Q: A phenylalanine sits among isoleucines and leucines at this site on large ribosomal subunit protein uL23. How does a 65-residue minibinder meet it?

Target: MKSKEVIIEPILTEKTNDLREKNQFVFRVDARANKIEVIQAVQSIFNVTPIGCNIINVKGKPRRVRYQVGRTPSWKKAIVTLKSGDSIPLFEGV

Starting binder: DELRRREEELIIAQFHLYVAVKLIEQSGGNLSRSDRRYVRRAIRRYRRVSRRYRRFMARLARAQQ

Predicted structure:
Amino acid sequence: MKSKEVIIEPILTEKTNDLREKNQFVFRVDARANKIEVIQAVQSIFNVTPIGCNIINVKGKPRRVRYQVGRTPSWKKAIVTLKSGDSIPLFEGV
Amino acid sequence: DELRRREEELIIAQFHLYVAVKLIEQSGGNLSRSDRRYVRRAIRRYRRVSRRYRRFMARLARAQQ
């Protein structure tokens, strides 16, 4: 899976801002992505080497679509930890 | 509120533009069709979002006169 298909976008909330102070960066990732793919994608895109990655599965929400109950797609949240001295320039006012 | 929302939109647009630049660098200028589409969308999104942000900041500056 290509890096652009693995990492969808950063997640920007007050809680994720707090995590960045601990060198932890949160991304929405493809539901099919695993920890290894996320680490490799971050390395490829940002030229850093993560020291940790936690994957959180986020279940899609129920939606009513005419005569049936549907569900929005499930997705994954990845919390990527970098070692001290590494950074992602995007969040430093790039 | 609106300022925070605009800033978040800009960071997300910058993220996609950053990925687009990396795709161009890694390809040596010879992008696949899929990557070319991604790059075009990232540029359009960034132009749209940055324009909206500049207009919002201009409105805010005038309101503070």
């Amino acid at each position: 899976m290509k890096s652009k298909e693995v990492i969808i976008e950063p997640i920007l909330t007050e809680k994720t801002n707090d995590l960045r102070e601990k060198n932890q960066f949160v991304f929405r990732v493809d539901a099919r992505a695993n920890k290894i793919e996320v680490i490799q994608a971050v390395q490829s895109i940002f030229n850093v080497t993560p020291i940790g990655c936690n994957i959180i599965n986020v279940k899609g929400k129920p939606r009513r679509v005419r005569y049936q109950v549907g569900r929005t797609p499930s997705w994954k949240k990845a919390i990527v930890t970098l070692k001290s001295g590494d950074s992602i320039p995007l969040f430093e006012g790039v | 509120d609106e300022l925070r929302r605009r800033e978040e939109e800009l960071i997300i647009a910058q993220f996609h533009l950053y990925v687009a630049v990396k795709l161009i660098e890694q390809s040596g200028g010879n992008l696949s069709r899929s990557d070319r589409r991604y790059v075009r969308r990232a540029i359009r999104r960034y132009r749209r979002v940055s324009r909206r942000y500049r207009r919002f900041m201009a409105r805010l500056a005038r309101a503070q006169q």

A: That is target Phe46, touched by Phe15 and Tyr18 on the binder's first helix. The second helix meets target Lys2 and Lys4. All structures and binding effects here are computed predictions, with no experimental measurements behind them.

Q: What do E8N and Q14M do in the first helix?

A: Glu8 rests against target Leu12, and Gln14 grazes target Leu90. The mutant is expected to be a stronger binder and becomes the parent sequence. Asn8 keeps the Leu12 contact and adds a hydrogen bond to its backbone, while Met14 settles against Leu90. Either the short amide or the added nonpolar surface could explain the gain.

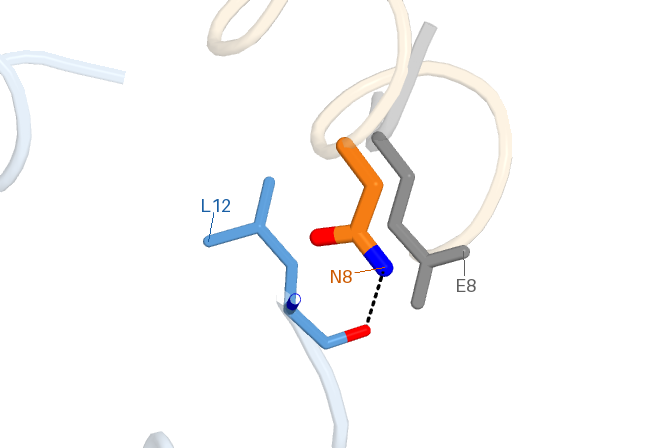
E8N is shown beside target Leu12, with the old side chain gray, the new one orange and the target blue. Here and below, any dashes link polar atoms that lie close in one sampled model; the text goes by what most predictions agree on, which may be fewer bonds.

Q: What about D1S, S32D and R52Q?

A: Loop residue Ser32 brushes target Lys2, while Asp1 and second-helix Arg52 have no lasting partner. A stronger binder is expected, and all three edits join the parent sequence. Asp32 forms a salt bridge with Lys2, the likeliest cause, though that edit is not isolated.

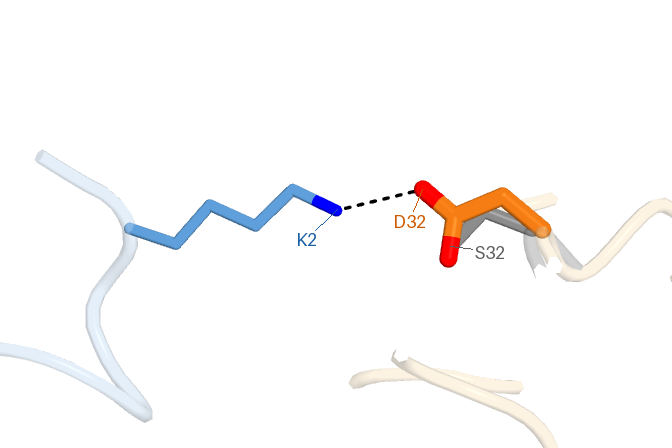
S32D is shown with target Lys2.

Q: And L10P, I11M and F15V, all in the first helix?

A: Leu10 touches target Val94, and Ile11 meets target Leu12, Leu90 and Phe91. Phe15 nestles among target Ile7, Ile8, Glu9, Pro10, Phe46 and Leu90. This mutant is expected to be a far weaker binder and is dropped. No reliable complex emerges. Proline may disrupt the helix, and valine may underfill the space around position 15.

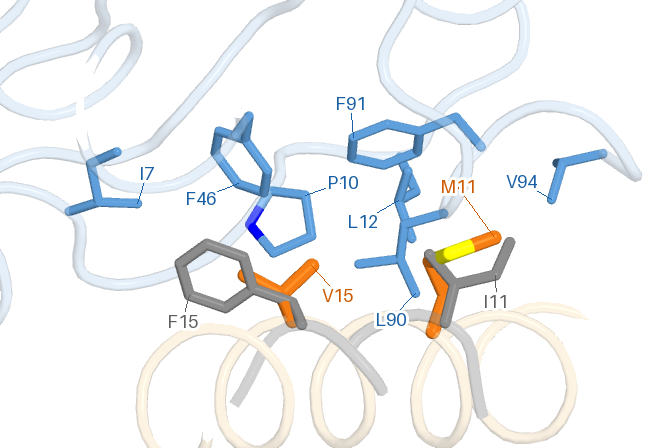
F15V and I11M appear with target Ile7, Pro10, Leu12, Phe46, Leu90, Phe91 and Val94.

Q: How does Q26N fare?

A: Gln26, late in the first helix, hydrogen-bonds to target Ser44. The mutant is expected to be a comparable binder, so the parent sequence stays. The shorter Asn26 hardly reaches Ser44, suggesting that this bond contributes little.

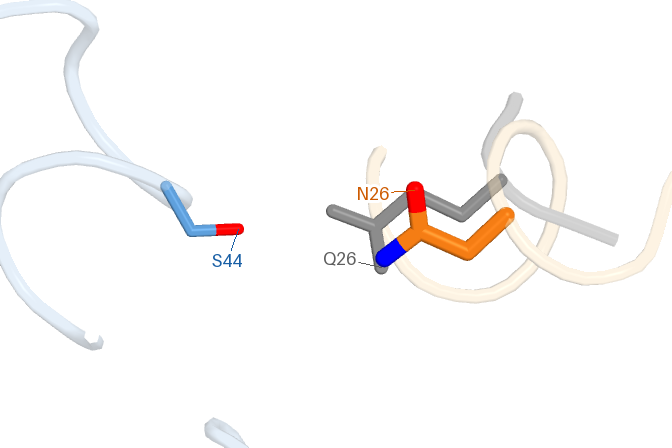
Q26N is drawn beside target Ser44.

Q: What happens with E7T and E9R?

A: In the binder's first helix, Glu7 leans on target Val94 and Glu9 has no steady partner. Expected binding is about the same, and neither edit is kept. Neither new residue engages the target, so that Val94 contact looks dispensable.

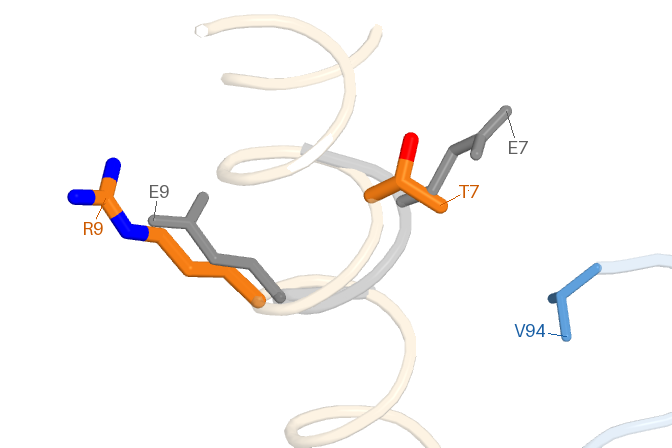
E7T and E9R appear with target Val94.

Q: And A58V?

A: Ala58, in the second helix, makes no lasting target contact. A similar binder is expected, and the parent sequence stands. Val58 makes none either, which probably explains it.

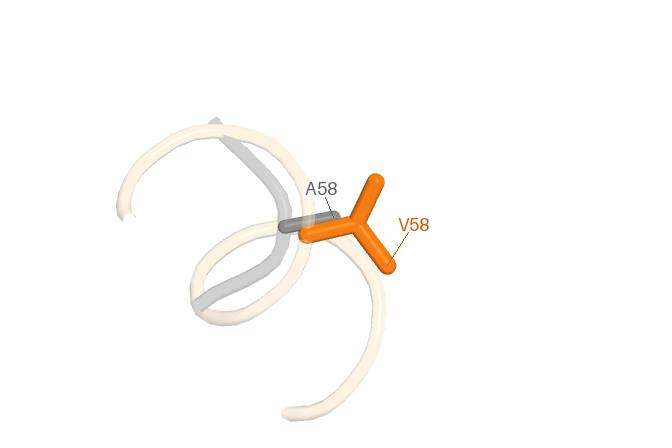
A58V is shown with no target residue near enough to draw.

Q: What do L10Y, I11T and I12Y do?

A: Leu10 and Ile11 cover the target's patch of Val94, Leu12, Leu90 and Phe91, and Ile12 touches target Pro10 and Leu12. The mutant is expected to be a weaker binder and is set aside. Both tyrosines keep the old contacts, with Tyr12 adding target Glu9, but Thr11 loses Leu90 and binder Asn8 loses its backbone bond. Small, polar threonine may suit this oily patch poorly.

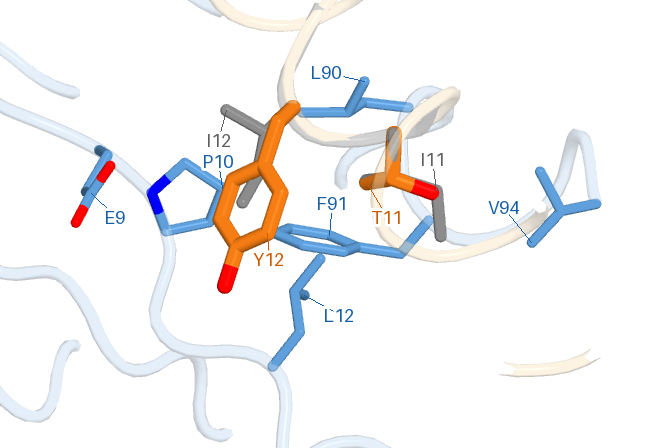
I11T and I12Y appear with target Glu9, Pro10, Leu12, Leu90, Phe91 and Val94.

Q: How about I11M with Y38E?

A: Ile11 sits in that same patch, and second-helix Tyr38 lies against target Lys4. A weaker binder is expected, so neither edit stays. Met11 trades target Leu90 for Val94, and Glu38 only skims Lys4. Binder Val19 also loses Lys4, and binder Asp35 its salt bridge to target Lys2. An opposite charge apparently does not make up for the lost packing.

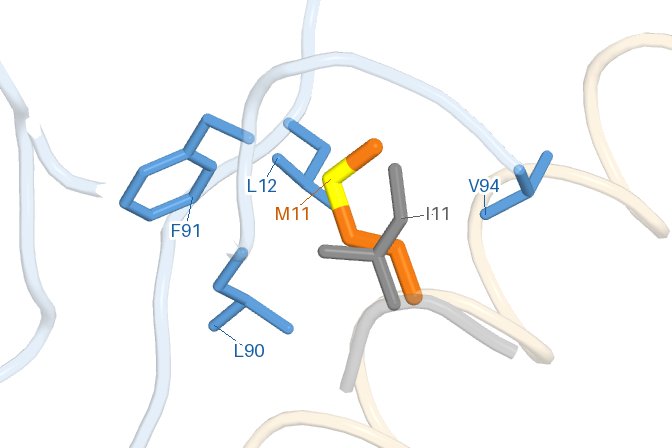
I11M is shown with target Leu12, Leu90, Phe91 and Val94.

Q: And I11K with I12M?

A: Together these isoleucines cover target Pro10, Leu12, Leu90 and Phe91. The parent sequence holds, as this is expected to be a weaker binder. Met12 keeps its partners and adds target Glu9, but Lys11 shifts to target Val94 and nears target Arg20, while binder Val19 loses target Lys4. Charge repulsion and poorer nonpolar packing are plausible causes.

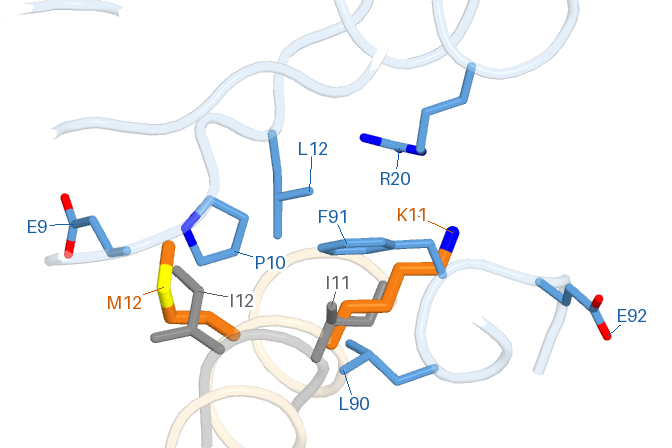
I11K and I12M appear with target Glu9, Pro10, Leu12, Arg20, Leu90, Phe91 and Glu92.

Q: What comes of N8W, F15I and Y38E?

A: Asn8 bonds to the backbone of target Leu12, Phe15 fills the pocket by target Phe46, and Tyr38 flanks target Lys4. A much weaker binder is expected, and the edits are discarded. The binder cannot be placed with confidence. Losing the Phe15 ring is a reasonable suspect, though all three edits may contribute.

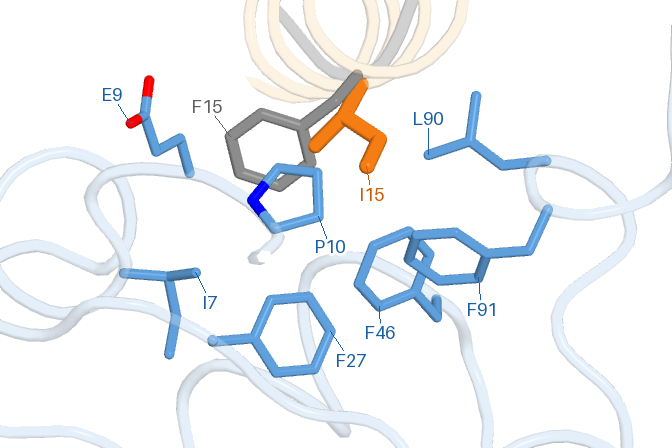
F15I is overlaid on the parent's pose with target Ile7, Glu9, Pro10, Phe27, Phe46, Leu90 and Phe91.

Q: What does F15R do alone?

A: Phe15 spans target Ile7 through Pro10, plus Phe46 and Leu90. This mutant is expected to be a far weaker binder and is not kept. It has no dependable bound arrangement, and here one edit is responsible. The largely nonpolar pocket probably cannot accommodate a charge in place of the ring.

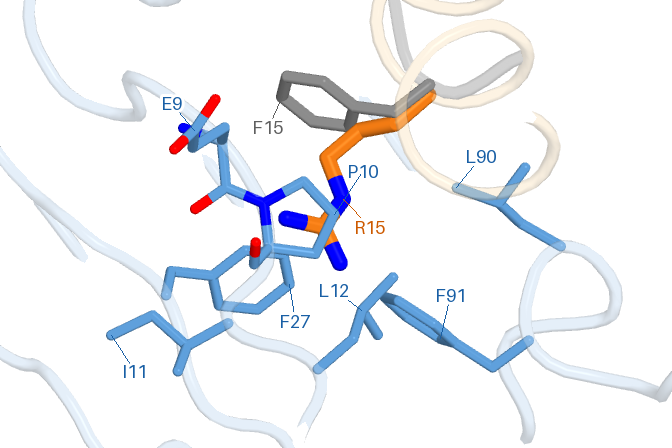
F15R is overlaid on the parent's pose with target Glu9, Pro10, Ile11, Leu12, Phe27, Leu90 and Phe91.

Q: And E7D, K22G and D35H?

A: Glu7 touches target Val94, Lys22 rests on target Ile45, and second-helix Asp35 forms salt bridges with target Lys2 and Lys4. The expectation is a weaker binder, leaving the parent sequence unchanged. Asp7 and Gly22 lose contact, His35 merely touches the lysines, and binder Leu23 and Ser34 let go of Lys4. Lost charge pairing may matter, as may glycine loosening the first helix.

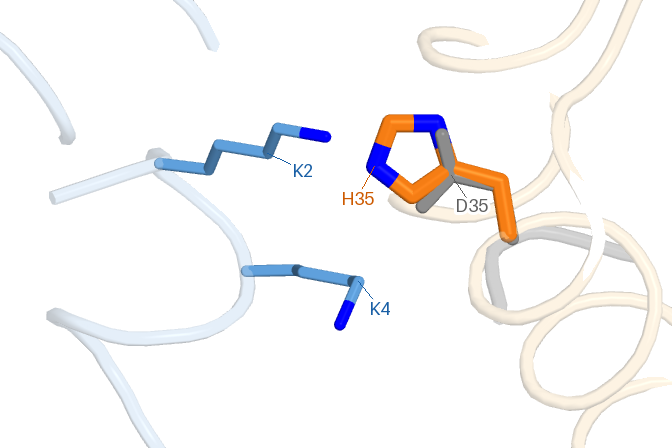
D35H is drawn with target Lys2 and Lys4.

Q: How do N8M, H16Q and K22Q fare?

A: Along the first helix, Asn8 bonds to target Leu12, His16 grazes target Ile8 and Glu9, and Lys22 meets target Ile45. The mutant is expected to be a far weaker binder and is dropped. Met8 touches Leu12 without the hydrogen bond, while Gln16 and Gln22 just brush Ile8 and Ile45. Binder Glu7 also loses target Val94, and binder Ile12 loses Leu12. These modest losses do not clearly explain so large a fall.

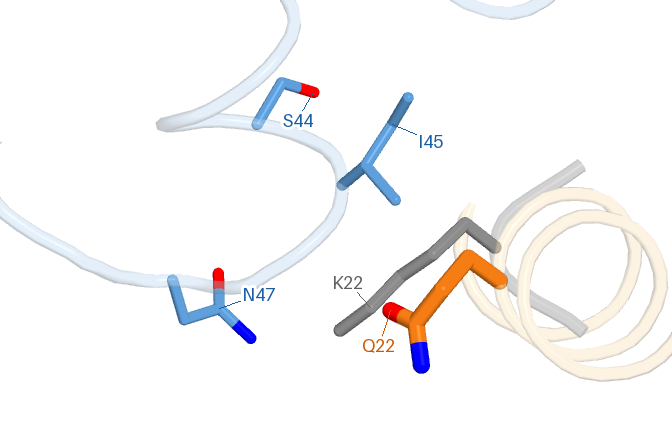
K22Q appears with target Ser44, Ile45 and Asn47.

Q: What about Q26T and D35K?

A: Gln26 bonds to target Ser44, and Asp35 pairs with target Lys2 and Lys4. A weaker binder is expected, so both edits are left behind. Neither new residue holds a contact, and binder Ser34 loses its bond to Lys4, although binder His16 and Tyr18 gain hydrogen bonds to target Glu9 and the Ile45 backbone. Placing a lysine near two others is the likely problem.

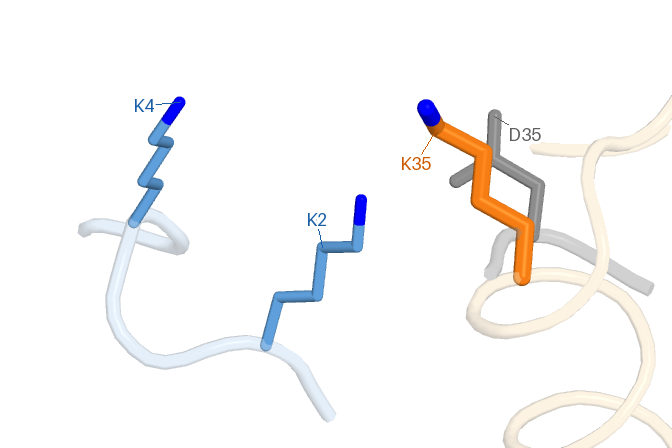
D35K is shown with target Lys2 and Lys4.

Q: And F15N, Y18R and D32P?

A: Phe15 occupies its pocket, Tyr18 lies on target Ile45 and Phe46, and Asp32 pairs with target Lys2. This is expected to be a much weaker binder, and the parent sequence remains. No trustworthy placement is found. A small polar residue at position 15 could be enough, but the other edits cannot be excluded.

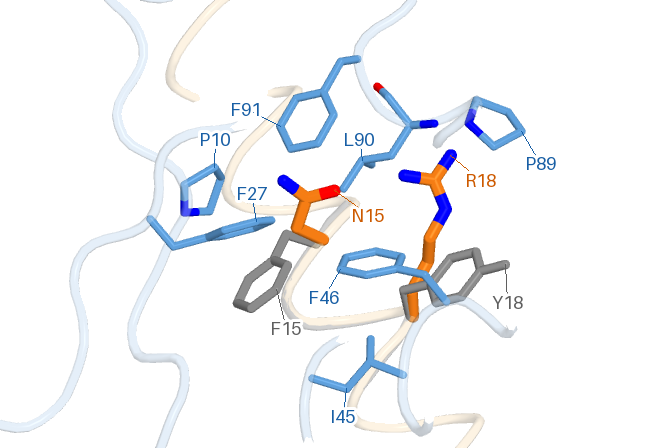
F15N and Y18R are overlaid on the parent's pose with target Pro10, Phe27, Ile45, Phe46, Pro89, Leu90 and Phe91.

Q: What does Y38L do?

A: Tyr38 lies against target Lys4. With leucine, the design is expected to be a weaker binder, so tyrosine stays. Leu38 finds no steady partner, binder Val19 and Ser34 lose Lys4, and binder Asp32 loses target Lys2. The ring may hold the lysine's long side chain in place for the surrounding contacts.

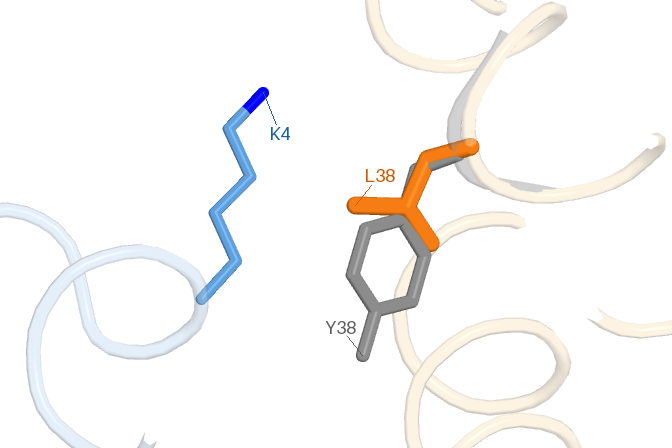
Y38L is drawn beside target Lys4.

Q: How about E7S and L23V?

A: Toward opposite ends of the first helix, Glu7 touches target Val94 and Leu23 touches target Lys4. An equivalent binder is expected, and neither edit is adopted. Ser7 loses its contact, Val23 still reaches Lys4, and binder Arg4 gains a salt bridge with target Glu14. These changes may be small or may cancel.

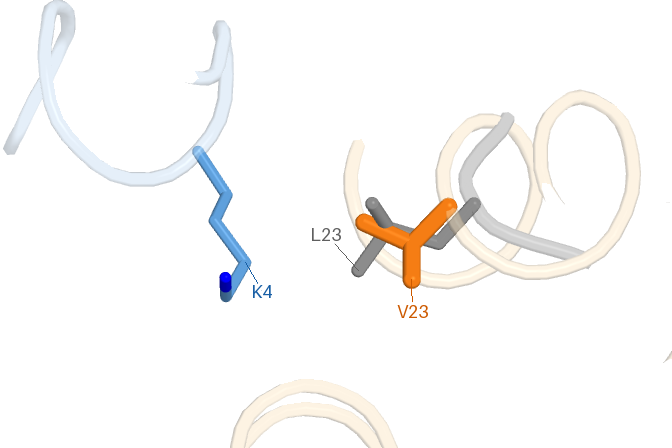
L23V appears beside target Lys4.

Q: What happens with Y18T?

A: Tyr18, midway along the first helix, covers target Ile45 and Phe46. The mutant is expected to be a stronger binder and becomes the parent sequence. Thr18 scarcely touches either residue, but binder Lys22 gains a hydrogen bond to target Asn47. Removing the bulky ring may let that lysine settle more favorably.

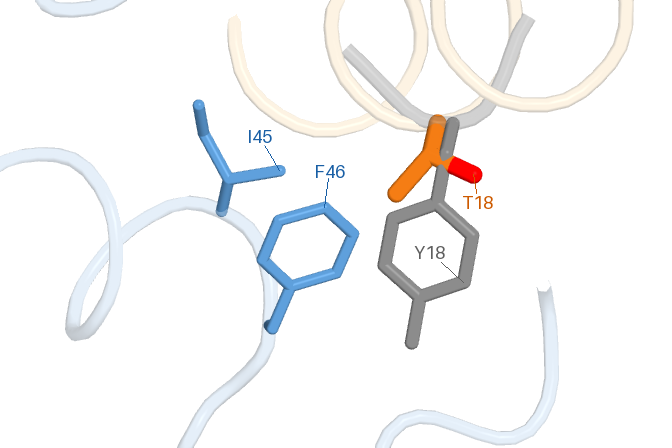
Y18T is shown with target Ile45 and Phe46.

Q: And N8D?

A: In this parent sequence, Asn8 touches target Leu12 without the earlier backbone bond. The mutant is expected to be a binder of similar strength, so asparagine stays. Asp8 keeps that contact, while binder Ile12 loses target Pro10. The similar shapes of the two side chains may explain the tolerance.

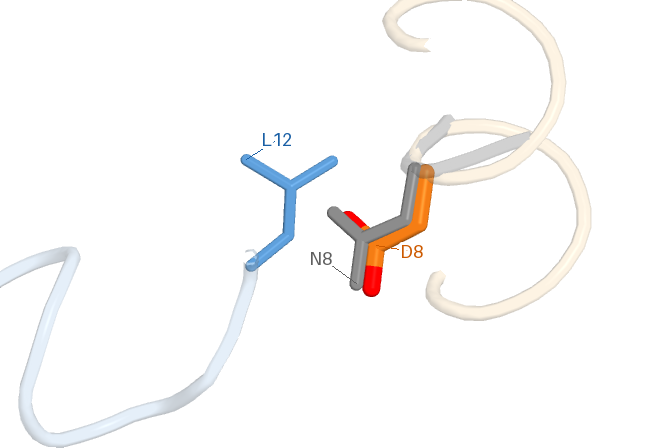
N8D is drawn beside target Leu12.

Q: Which design comes out best overall?

A: The one carrying D1S, E8N, Q14M, Y18T, S32D and R52Q. It is expected to be a far stronger binder than the start, and its interface is confidently predicted.

Final binder: SELRRRENELIIAMFHLTVAVKLIEQSGGNLDRSDRRYVRRAIRRYRRVSRQYRRFMARLARAQQ

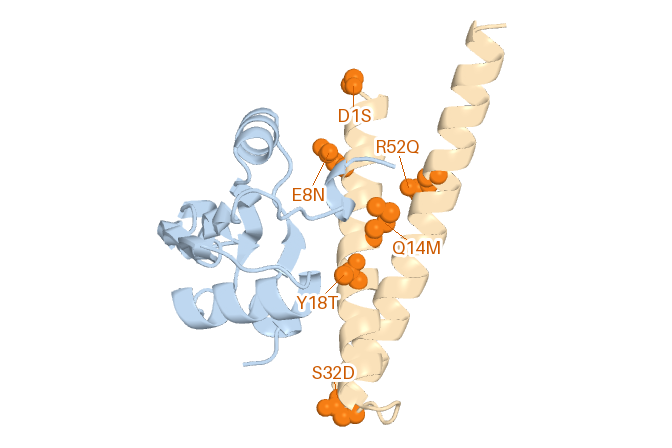
The whole final complex is shown with the target pale blue, the binder pale orange and side chains that differ from the start as orange spheres.

Q: So what does this target want from a binder?

A: The predictions favor, above all, phenylalanine at binder position 15, in the pocket by target Pro10, Phe46 and Leu90. Every mutant replacing it is expected to bind far more weakly, though only arginine is tested alone. Around it, they favor nonpolar Ile11, Ile12 and Met14 against the target's Pro10, Leu12, Leu90 and Phe91, on evidence from combined edits. Asparagine and aspartate serve about equally at binder position 8.

Near target Lys2 and Lys4, they favor aspartates at binder positions 32 and 35, supported by Ser34 and the Tyr38 ring. Between the two regions, threonine is preferred to tyrosine at binder position 18, with Lys22 reaching target Ile45 and Asn47. Binder positions 7, 9, 23, 26 and 58 tolerate some change. The predictions argue against shrinking or charging position 15, making position 11 polar, facing the target's lysines with positive charge, removing the ring at position 38 and, less certainly, putting proline or glycine in the first helix.